Our starting design was a 74-residue minibinder, set against a DUF2442 domain-containing protein from Bacteroidales.

Target sequence: MNNPKISFENGYIHLTTRDKREGKLPIRLYPRLYNASHEQLQDYYFSPMGIHWPKLDEDLSFEGFFLTENHPKNNSALCKLFFEYPELNLRQVAKSAGLNTTLLQQYVDGHKKPSAERLKQIEEYIHRLGKELSEYCLSAIE

Starting binder sequence: MRSEEERSFKIAKRFLRQFLEYYKLYYGIKESDSEEVIEEFLKAFSKKNYSGSSYFEERLRREAEEIADEVFDQ

This is the structural model for those sequences.
Amino acid sequence: MNNPKISFENGYIHLTTRDKREGKLPIRLYPRLYNASHEQLQDYYFSPMGIHWPKLDEDLSFEGFFLTENHPKNNSALCKLFFEYPELNLRQVAKSAGLNTTLLQQYVDGHKKPSAERLKQIEEYIHRLGKELSEYCLSAIE
Amino acid sequence: MRSEEERSFKIAKRFLRQFLEYYKLYYGIKESDSEEVIEEFLKAFSKKNYSGSSYFEERLRREAEEIADEVFDQ
Repeated sequence: MNNPKISFENGYIHLTTRDKREGKLPIRLYPRLYNASHEQLQDYYFSPMGIHWPKLDEDLSFEGFFLTENHPKNNSALCKLFFEYPELNLRQVAKSAGLNTTLLQQYVDGHKKPSAERLKQIEEYIHRLGKELSEYCLSAIE
Repeated sequence: MRSEEERSFKIAKRFLRQFLEYYKLYYGIKESDSEEVIEEFLKAFSKKNYSGSSYFEERLRREAEEIADEVFDQ
């Protein structure tokens, strides 16, 4: 295993460069990796631009691991939420959580800091959604 | 184009899509800003790993609008 290095832990792909910078990407954003076996995930190679799994037909740029690390809004918990869960539509989350869409966008962009009460309000909604999704039964509708 | 060149082109398109997706999320760019991001990607890609074929870059640029449409149509 040469520098750089990657590993798969806690739902993330972790990258460590030769100069010891560390970055991560949520594996769920990449279904062909997410659904792969441990053995398939080890069958990759590096290029100057990224990581390649030819048999899985997936490629990740190195730049992607670090775009979020140095951006000012990267420290926003809400920005990380919408990055890691692209299934979440910002406008719908705002509406369902009782927030103005523009206000939620300002929180995500880092232009405003949500209060602890506001964060709890949003968190309660996403937890409720997650529970409902986990209990949804497609076979009962057939 | 040779099969190796087609694979490189496929990978380049995939990386451009990833680049645009990150800029949309973290920099809040709109589709109207995508041309500037695409040009920055093309410059960086050419410097690092591209074999110098102007046909490759020109072809990627032509398809970049479609990629941007897909990224920003969400």

The binder lay with its first helix across the target. Near one end, its K10 and R14 faced an acidic stretch of target strand, D57 to D59. Its F15 sat midway along, and its Y22, L25 and Y26 reached the target's helices around L67 and F83. The second helix and the following loop rested against the target's M49.

All the structures and effects here came from computer prediction, and none was confirmed by experiment. Each step was made on the best design so far, which we'll call the template, and every change was to the binder.

## Step 1: R7 and F15

We begin with R7->W and F15->A, both in the first helix. R7 had hydrogen-bonded to and leaned on the target's Y45, while F15 had nestled among the target's M49, H52, D59, L60 and S61. The variant scored far below the template, and no reliable binding pose emerged. Alanine would leave the ring's space empty, and tryptophan lacks arginine's charge and flexibility, so either could have been responsible.

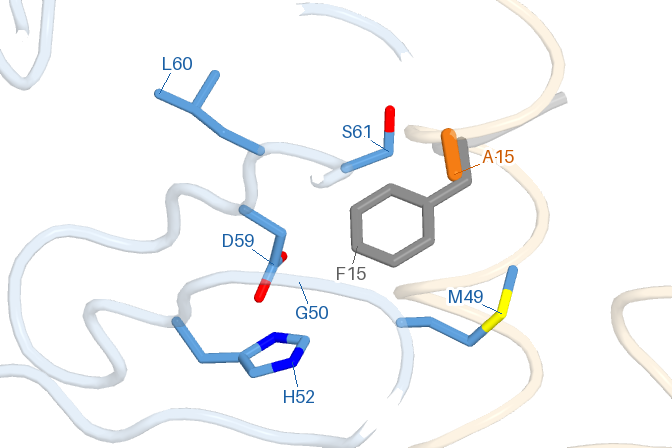
F15->A laid onto the template's pose near target M49, H52 and D59, with the old side chain gray, the new one orange and target residues blue. Dashes in these pictures mark polar contacts in a single prediction; the description keeps to bonds found in a majority of the models.

## Step 2: F15 and Y27

Next came F15->L, at that same site, with Y27->E, where the tyrosine had lain against the target's H71. The pair was expected to reduce affinity sharply, and the model could not place the binder with confidence. Leucine is hydrophobic but may not substitute for a flat ring, and glutamate put a charge where an aromatic contact had been.

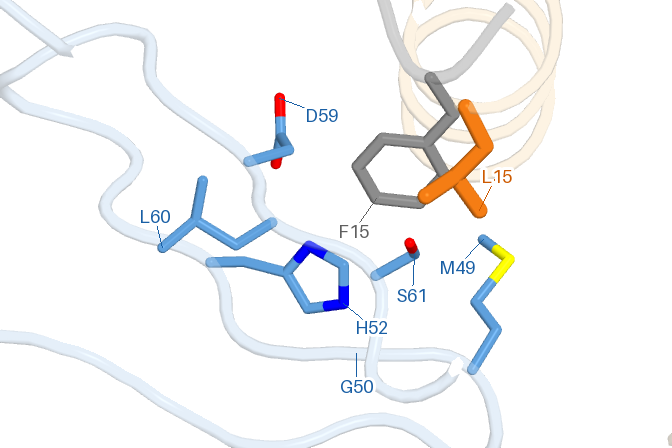
F15->L with target M49, H52, D59 and L60.

## Step 3: F15 and F19

Here F15->Y was combined with F19->M, one helical turn along, where the ring had touched the target's E63. This design ranked worse, with an uncertain pose. Tyrosine adds only a hydroxyl, but that group needs room and a polar partner, which the site may have lacked. The flexible methionine could also have contributed.

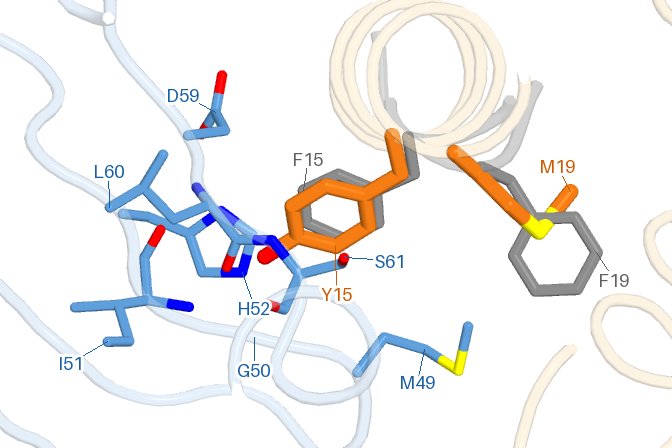
F15->Y and F19->M laid onto the template's pose, with target M49, H52 and D59.

## Step 4: K47

K47->R altered a second-helix residue that had no lasting contact with the target. The score was essentially level, and the template stayed. Arginine found no steady partner either, so exchanging one positive side chain for another probably mattered little here.

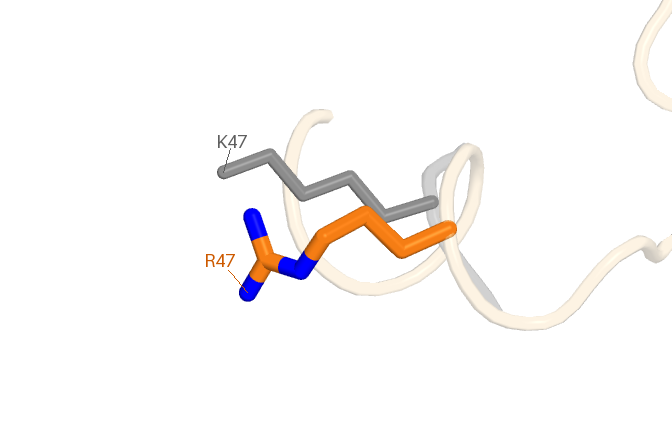
K47->R, with no target residue near enough to draw.

## Step 5: A44 and G52

A44->L in the second helix came with G52->I in the following loop. Neither old residue had consistently touched the target. The variant came out ahead in the prediction and became the template, carrying both changes forward.

L44 now reached the target's M49 and E63, and the binder's K48 gained contact with the target's P48. I52 stayed off the interface. Extra hydrophobic surface beside the methionine is a plausible explanation, though isoleucine might also have stiffened the loop, and the two were never separated.

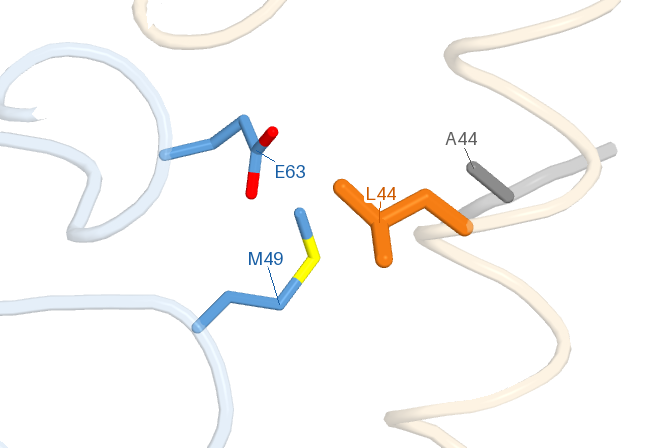
A44->L with target M49 and E63.

## Step 6: F19 and K48

On that template, F19->L was paired with K48->G. F19 had covered the target's E63 and L67, and K48 its P48 and M49. The result was inferior by the score. L19 only grazed its partners, G48 hardly reached P48, and the binder's Y22 lost the target's F83. Both shorter residues probably left gaps, and glycine also tends to loosen a helix.

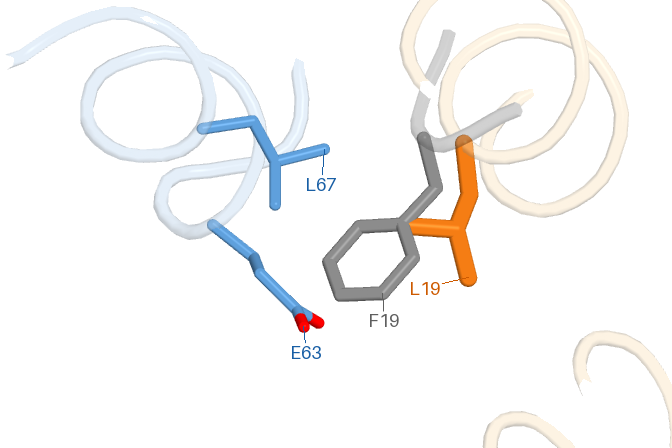
F19->L with target E63 and L67.

## Step 7: Q18 and L25

The changes were Q18->R and L25->V in the first helix. Q18 had hydrogen-bonded to the backbone of the target's D59 and S61, and the binder's L25 had pressed against the target's C79 and F83. The design fell far behind in the prediction and had no dependable pose. Arginine may have been too long to preserve those backbone bonds, while valine offered less reach.

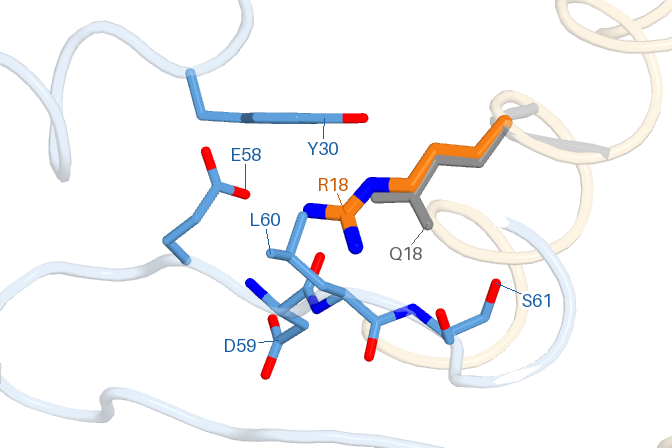
Q18->R laid onto the template's pose, with target Y30, D59 and S61.

## Step 8: L25 and Y26

L25->V returned, now with Y26->V. Y26 had spread over the target's T68, C79 and F83, and its backbone had hydrogen-bonded to the target's H71. This variant scored below the template. Both valines touched F83, and V26 kept T68, but the C79 contacts and the H71 bond disappeared. Short, branched side chains apparently covered this patch less well. Since a pose survived with V25, suspicion for step 7's larger drop shifted toward Q18->R.

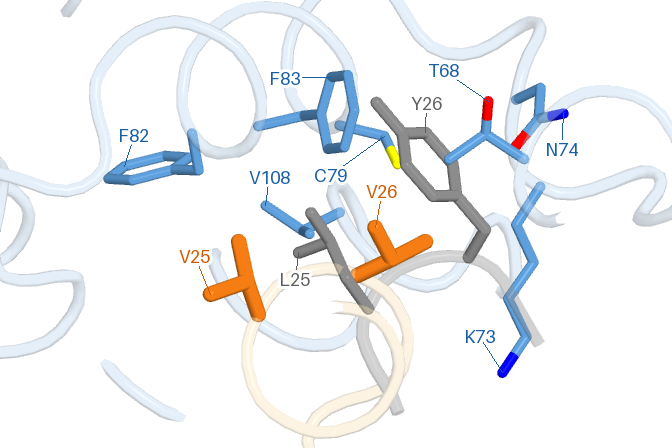
L25->V and Y26->V with target T68, C79 and F83.

## Step 9: R14 and Y22

Now consider R14->H with Y22->L. R14 had formed salt bridges with the target's D57, E58 and D59, despite lying near its positive R32. Y22 had contacted the target's L25, G64, L67 and F83 and hydrogen-bonded to its Y30. The pair ranked far worse, leaving the binder's position unresolved. Histidine, short and mostly neutral, would struggle to replace those salt bridges, but this step alone could not apportion the loss.

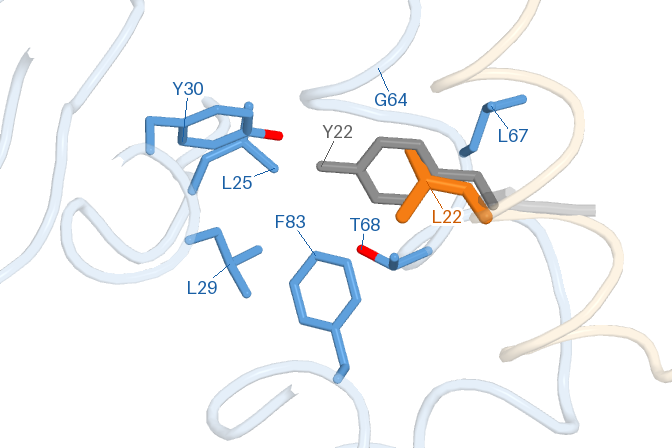
Y22->L laid onto the template's pose, with target L25, Y30, L67 and F83.

## Step 10: R7 and F15

R7->L was tried alongside F15->Y. R7 had supplied a hydrogen bond to the target's Y45, and F15 had filled its site by the target's M49, G50 and H52. Affinity was predicted to drop steeply, and no trustworthy pose was found. Leucine's side chain cannot hydrogen-bond, and the tyrosine hydroxyl may again have fitted poorly.

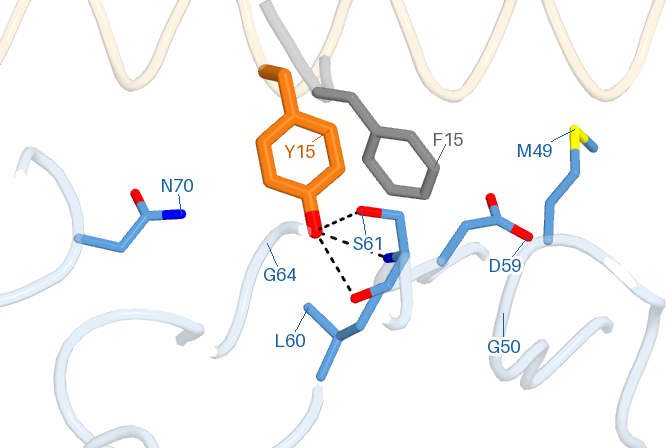
F15->Y with target M49, D59, L60 and S61.

## Step 11: R7 and F15

The same two contacts were altered by R7->Y and F15->Y. The variant came out behind, though by less than in step 10, and its pose too was doubtful. Tyrosine at position 7 retains a polar group, which might account for the milder loss. Every design containing F15->Y had ranked worse, but always with a second change present.

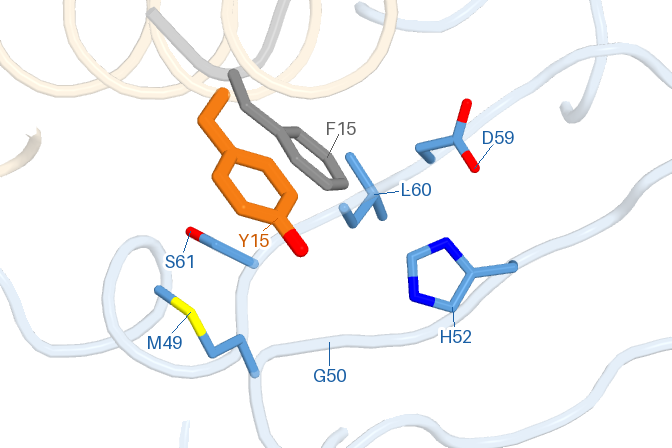
F15->Y with target M49, H52, D59 and L60.

## Step 12: K48

K48->M stood alone, replacing the lysine that had rested on the target's P48 and M49. It was expected to reduce affinity. Methionine kept both contacts and the binder's F41 gained M49, but its L44 lost the target's E63 and its L25 lost the target's C79. Packing at position 48 did not explain the result; perhaps the positive charge was useful near this acidic surface.

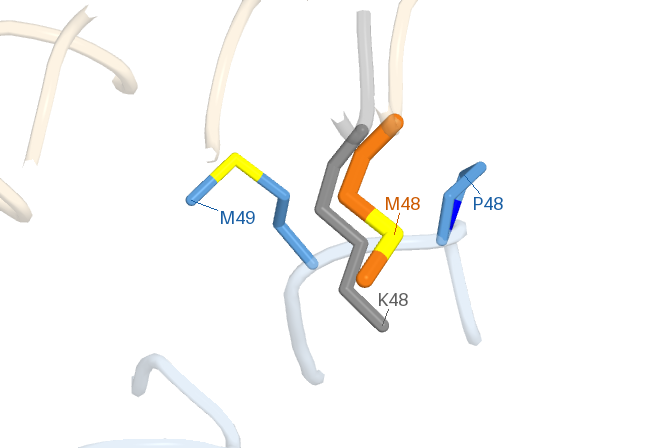
K48->M with target P48 and M49.

## Step 13: R7 and Y26

R7->E and Y26->T altered opposite ends of the first helix, where R7 had bonded to the target's Y45 and Y26 had covered its T68, C79 and F83. The design was far inferior by the score, and the model settled on no convincing arrangement. Glutamate brought negative charge toward an acidic region, and threonine, like valine earlier, was probably too small to replace the ring.

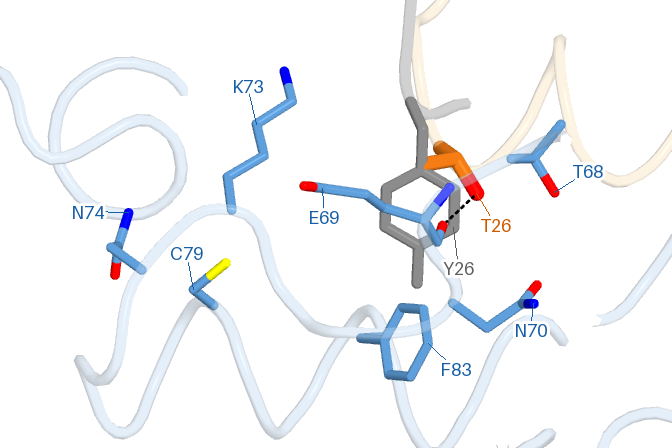
Y26->T with target T68, K73, C79 and F83.

## Step 14: Y22

Y22->L was now made by itself. The tyrosine had sat among the target's L25, G64, L67 and F83, hydrogen-bonding to its Y30. The variant scored far above the template and took its place.

Leucine gave up the hydrogen bond but kept the packing partners. The binder's Q18 now leaned on the target's Y30, and its L25 reached the target's L29, although F15 and Q18 shed some earlier contacts. A compact nonpolar side chain likely let the helix settle better into this hydrophobic site. This also pointed to R14->H as the source of the loss in step 9.

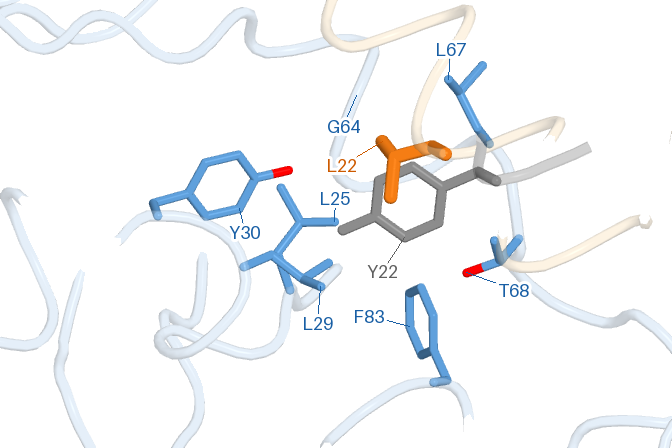
Y22->L with target L25, L29, Y30, L67 and F83.

## Step 15: K10 and F41

With L22 in place came K10->R and F41->W. K10 had made a salt bridge to the target's D57, while F41, in the second helix, had no steady target partner. The pair ranked worse. R10 bridged to both D57 and D59, W41 stayed off the interface, and the binder's F19 lost the target's E63. The extra salt bridge was not enough, possibly because the bulky tryptophan disturbed the binder's own packing.

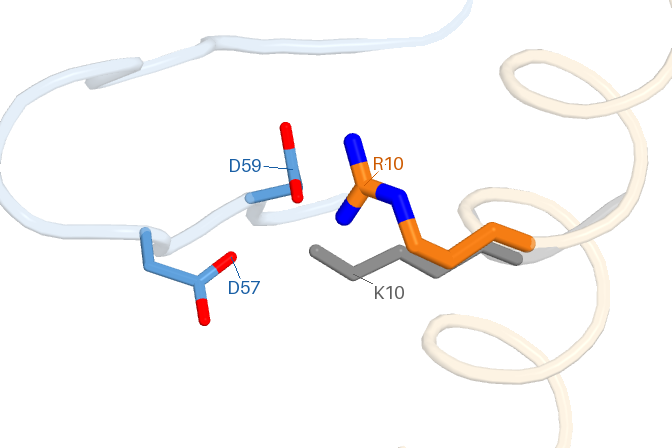
K10->R with target D57 and D59.

## Step 16: Y55 and L60

Y55->L and L60->V fell in the binder's third helix, where neither residue had held on to the target. The prediction put this variant behind. The replacements made no lasting contact either, and the binder's L25 lost the target's P86. Direct contacts gave little explanation, but smaller side chains may have supported the fold less well.

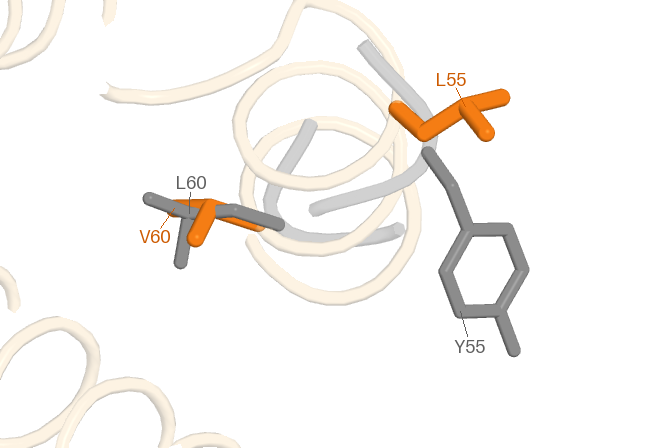
Y55->L and L60->V, with no target residue within drawing range.

## Step 17: F19

F19->G removed the side chain that had lain over the target's E63 and L67. It scored below the template. Glycine barely brushed L67, and the binder's L22 and L25 both lost the target's F83. Lost coverage and a more flexible helix were likely causes, consistent with the earlier steps that shrank this residue.

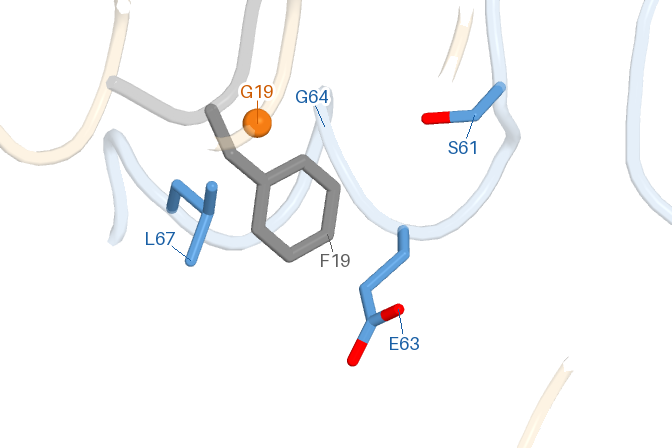
F19->G with target E63, G64 and L67.

## Step 18: F41 and S51

F41->W reappeared, this time with the loop change S51->G. Neither original residue had regularly met the target. The combination was expected to reduce affinity. Both new residues remained off the interface, yet the binder's L22 and L25 again lost the target's F83. Any effect was presumably indirect, through crowding in the fold or a looser loop.

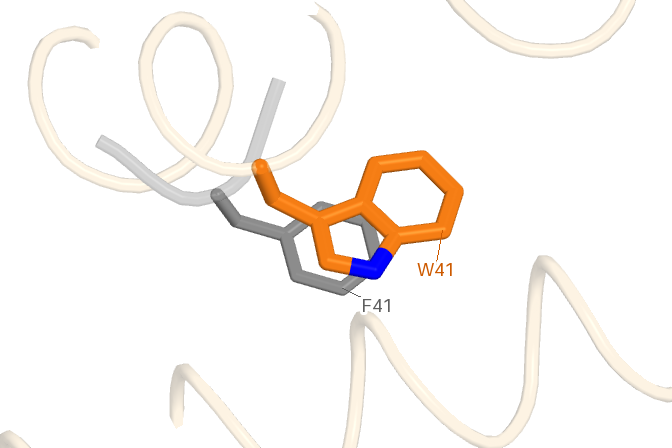
F41->W, with no target residue close enough to show.

## Step 19: I29 and S51

I29->V and S51->G changed two loop residues without stable target contacts. This design was inferior by the score. The replacements gained no partners, while the binder's Y27 lost the target's T68 and its L44 lost the target's E63. The loops may have helped position the helices, though the contacts did not establish a cause.

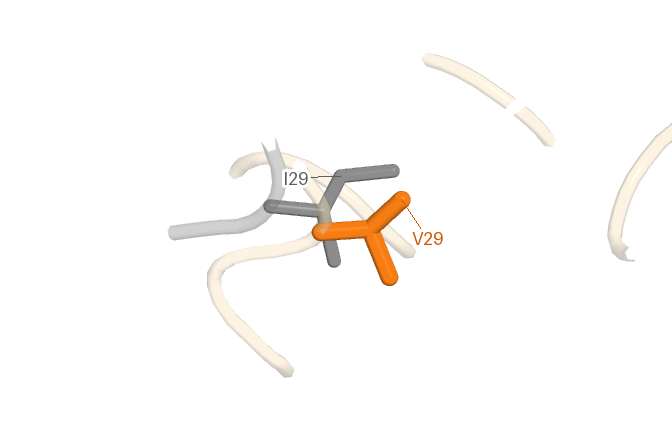
I29->V, with no target residue nearby to draw.

## What the predictions favored

The best design overall came from step 14 and carried Y22->L, A44->L and G52->I. It ranked far better than the start, with a confidently predicted interface.

Final binder sequence: MRSEEERSFKIAKRFLRQFLELYKLYYGIKESDSEEVIEEFLKLFSKKNYSISSYFEERLRREAEEIADEVFDQ

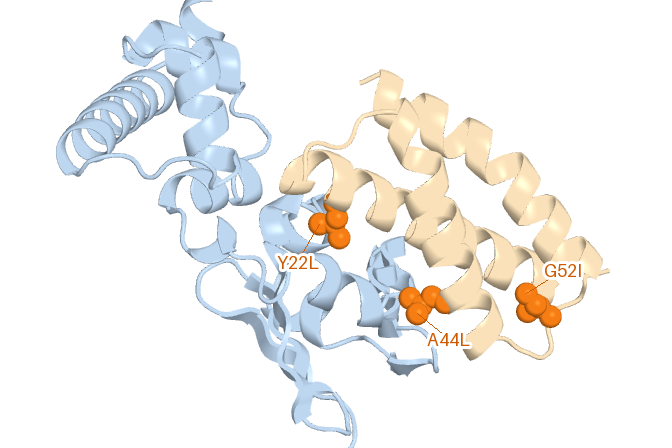
The final complex, with the target pale blue, the binder pale orange and side chains that differ from the start as orange spheres.

The predictions favored a first helix that matched the target's chemistry along its length. At the acidic strand, that meant positive residues at binder positions 10 and 14, especially R14, with R7 bonding to the target's Y45. In the middle, they favored phenylalanine at 15 and 19, and glutamine at 18 to meet the target's backbone. At the hydrophobic patch around the target's L67 and F83, they favored leucine at 22 and 25 and a broad tyrosine at 26.

The second helix contributed L44 and K48, which in the best model touched the target's E63 and formed a salt bridge with it, respectively. Because most changes came in pairs, the clearest evidence was for L22 over tyrosine, F19 over glycine and K48 over methionine.

The predictions argued against replacing F15, shrinking F19 or Y26, removing the charge at 14 or 48, and assuming that residues away from the interface were free to vary. They favored side chains sized to each site, even where, as at position 22, that meant giving up a hydrogen bond.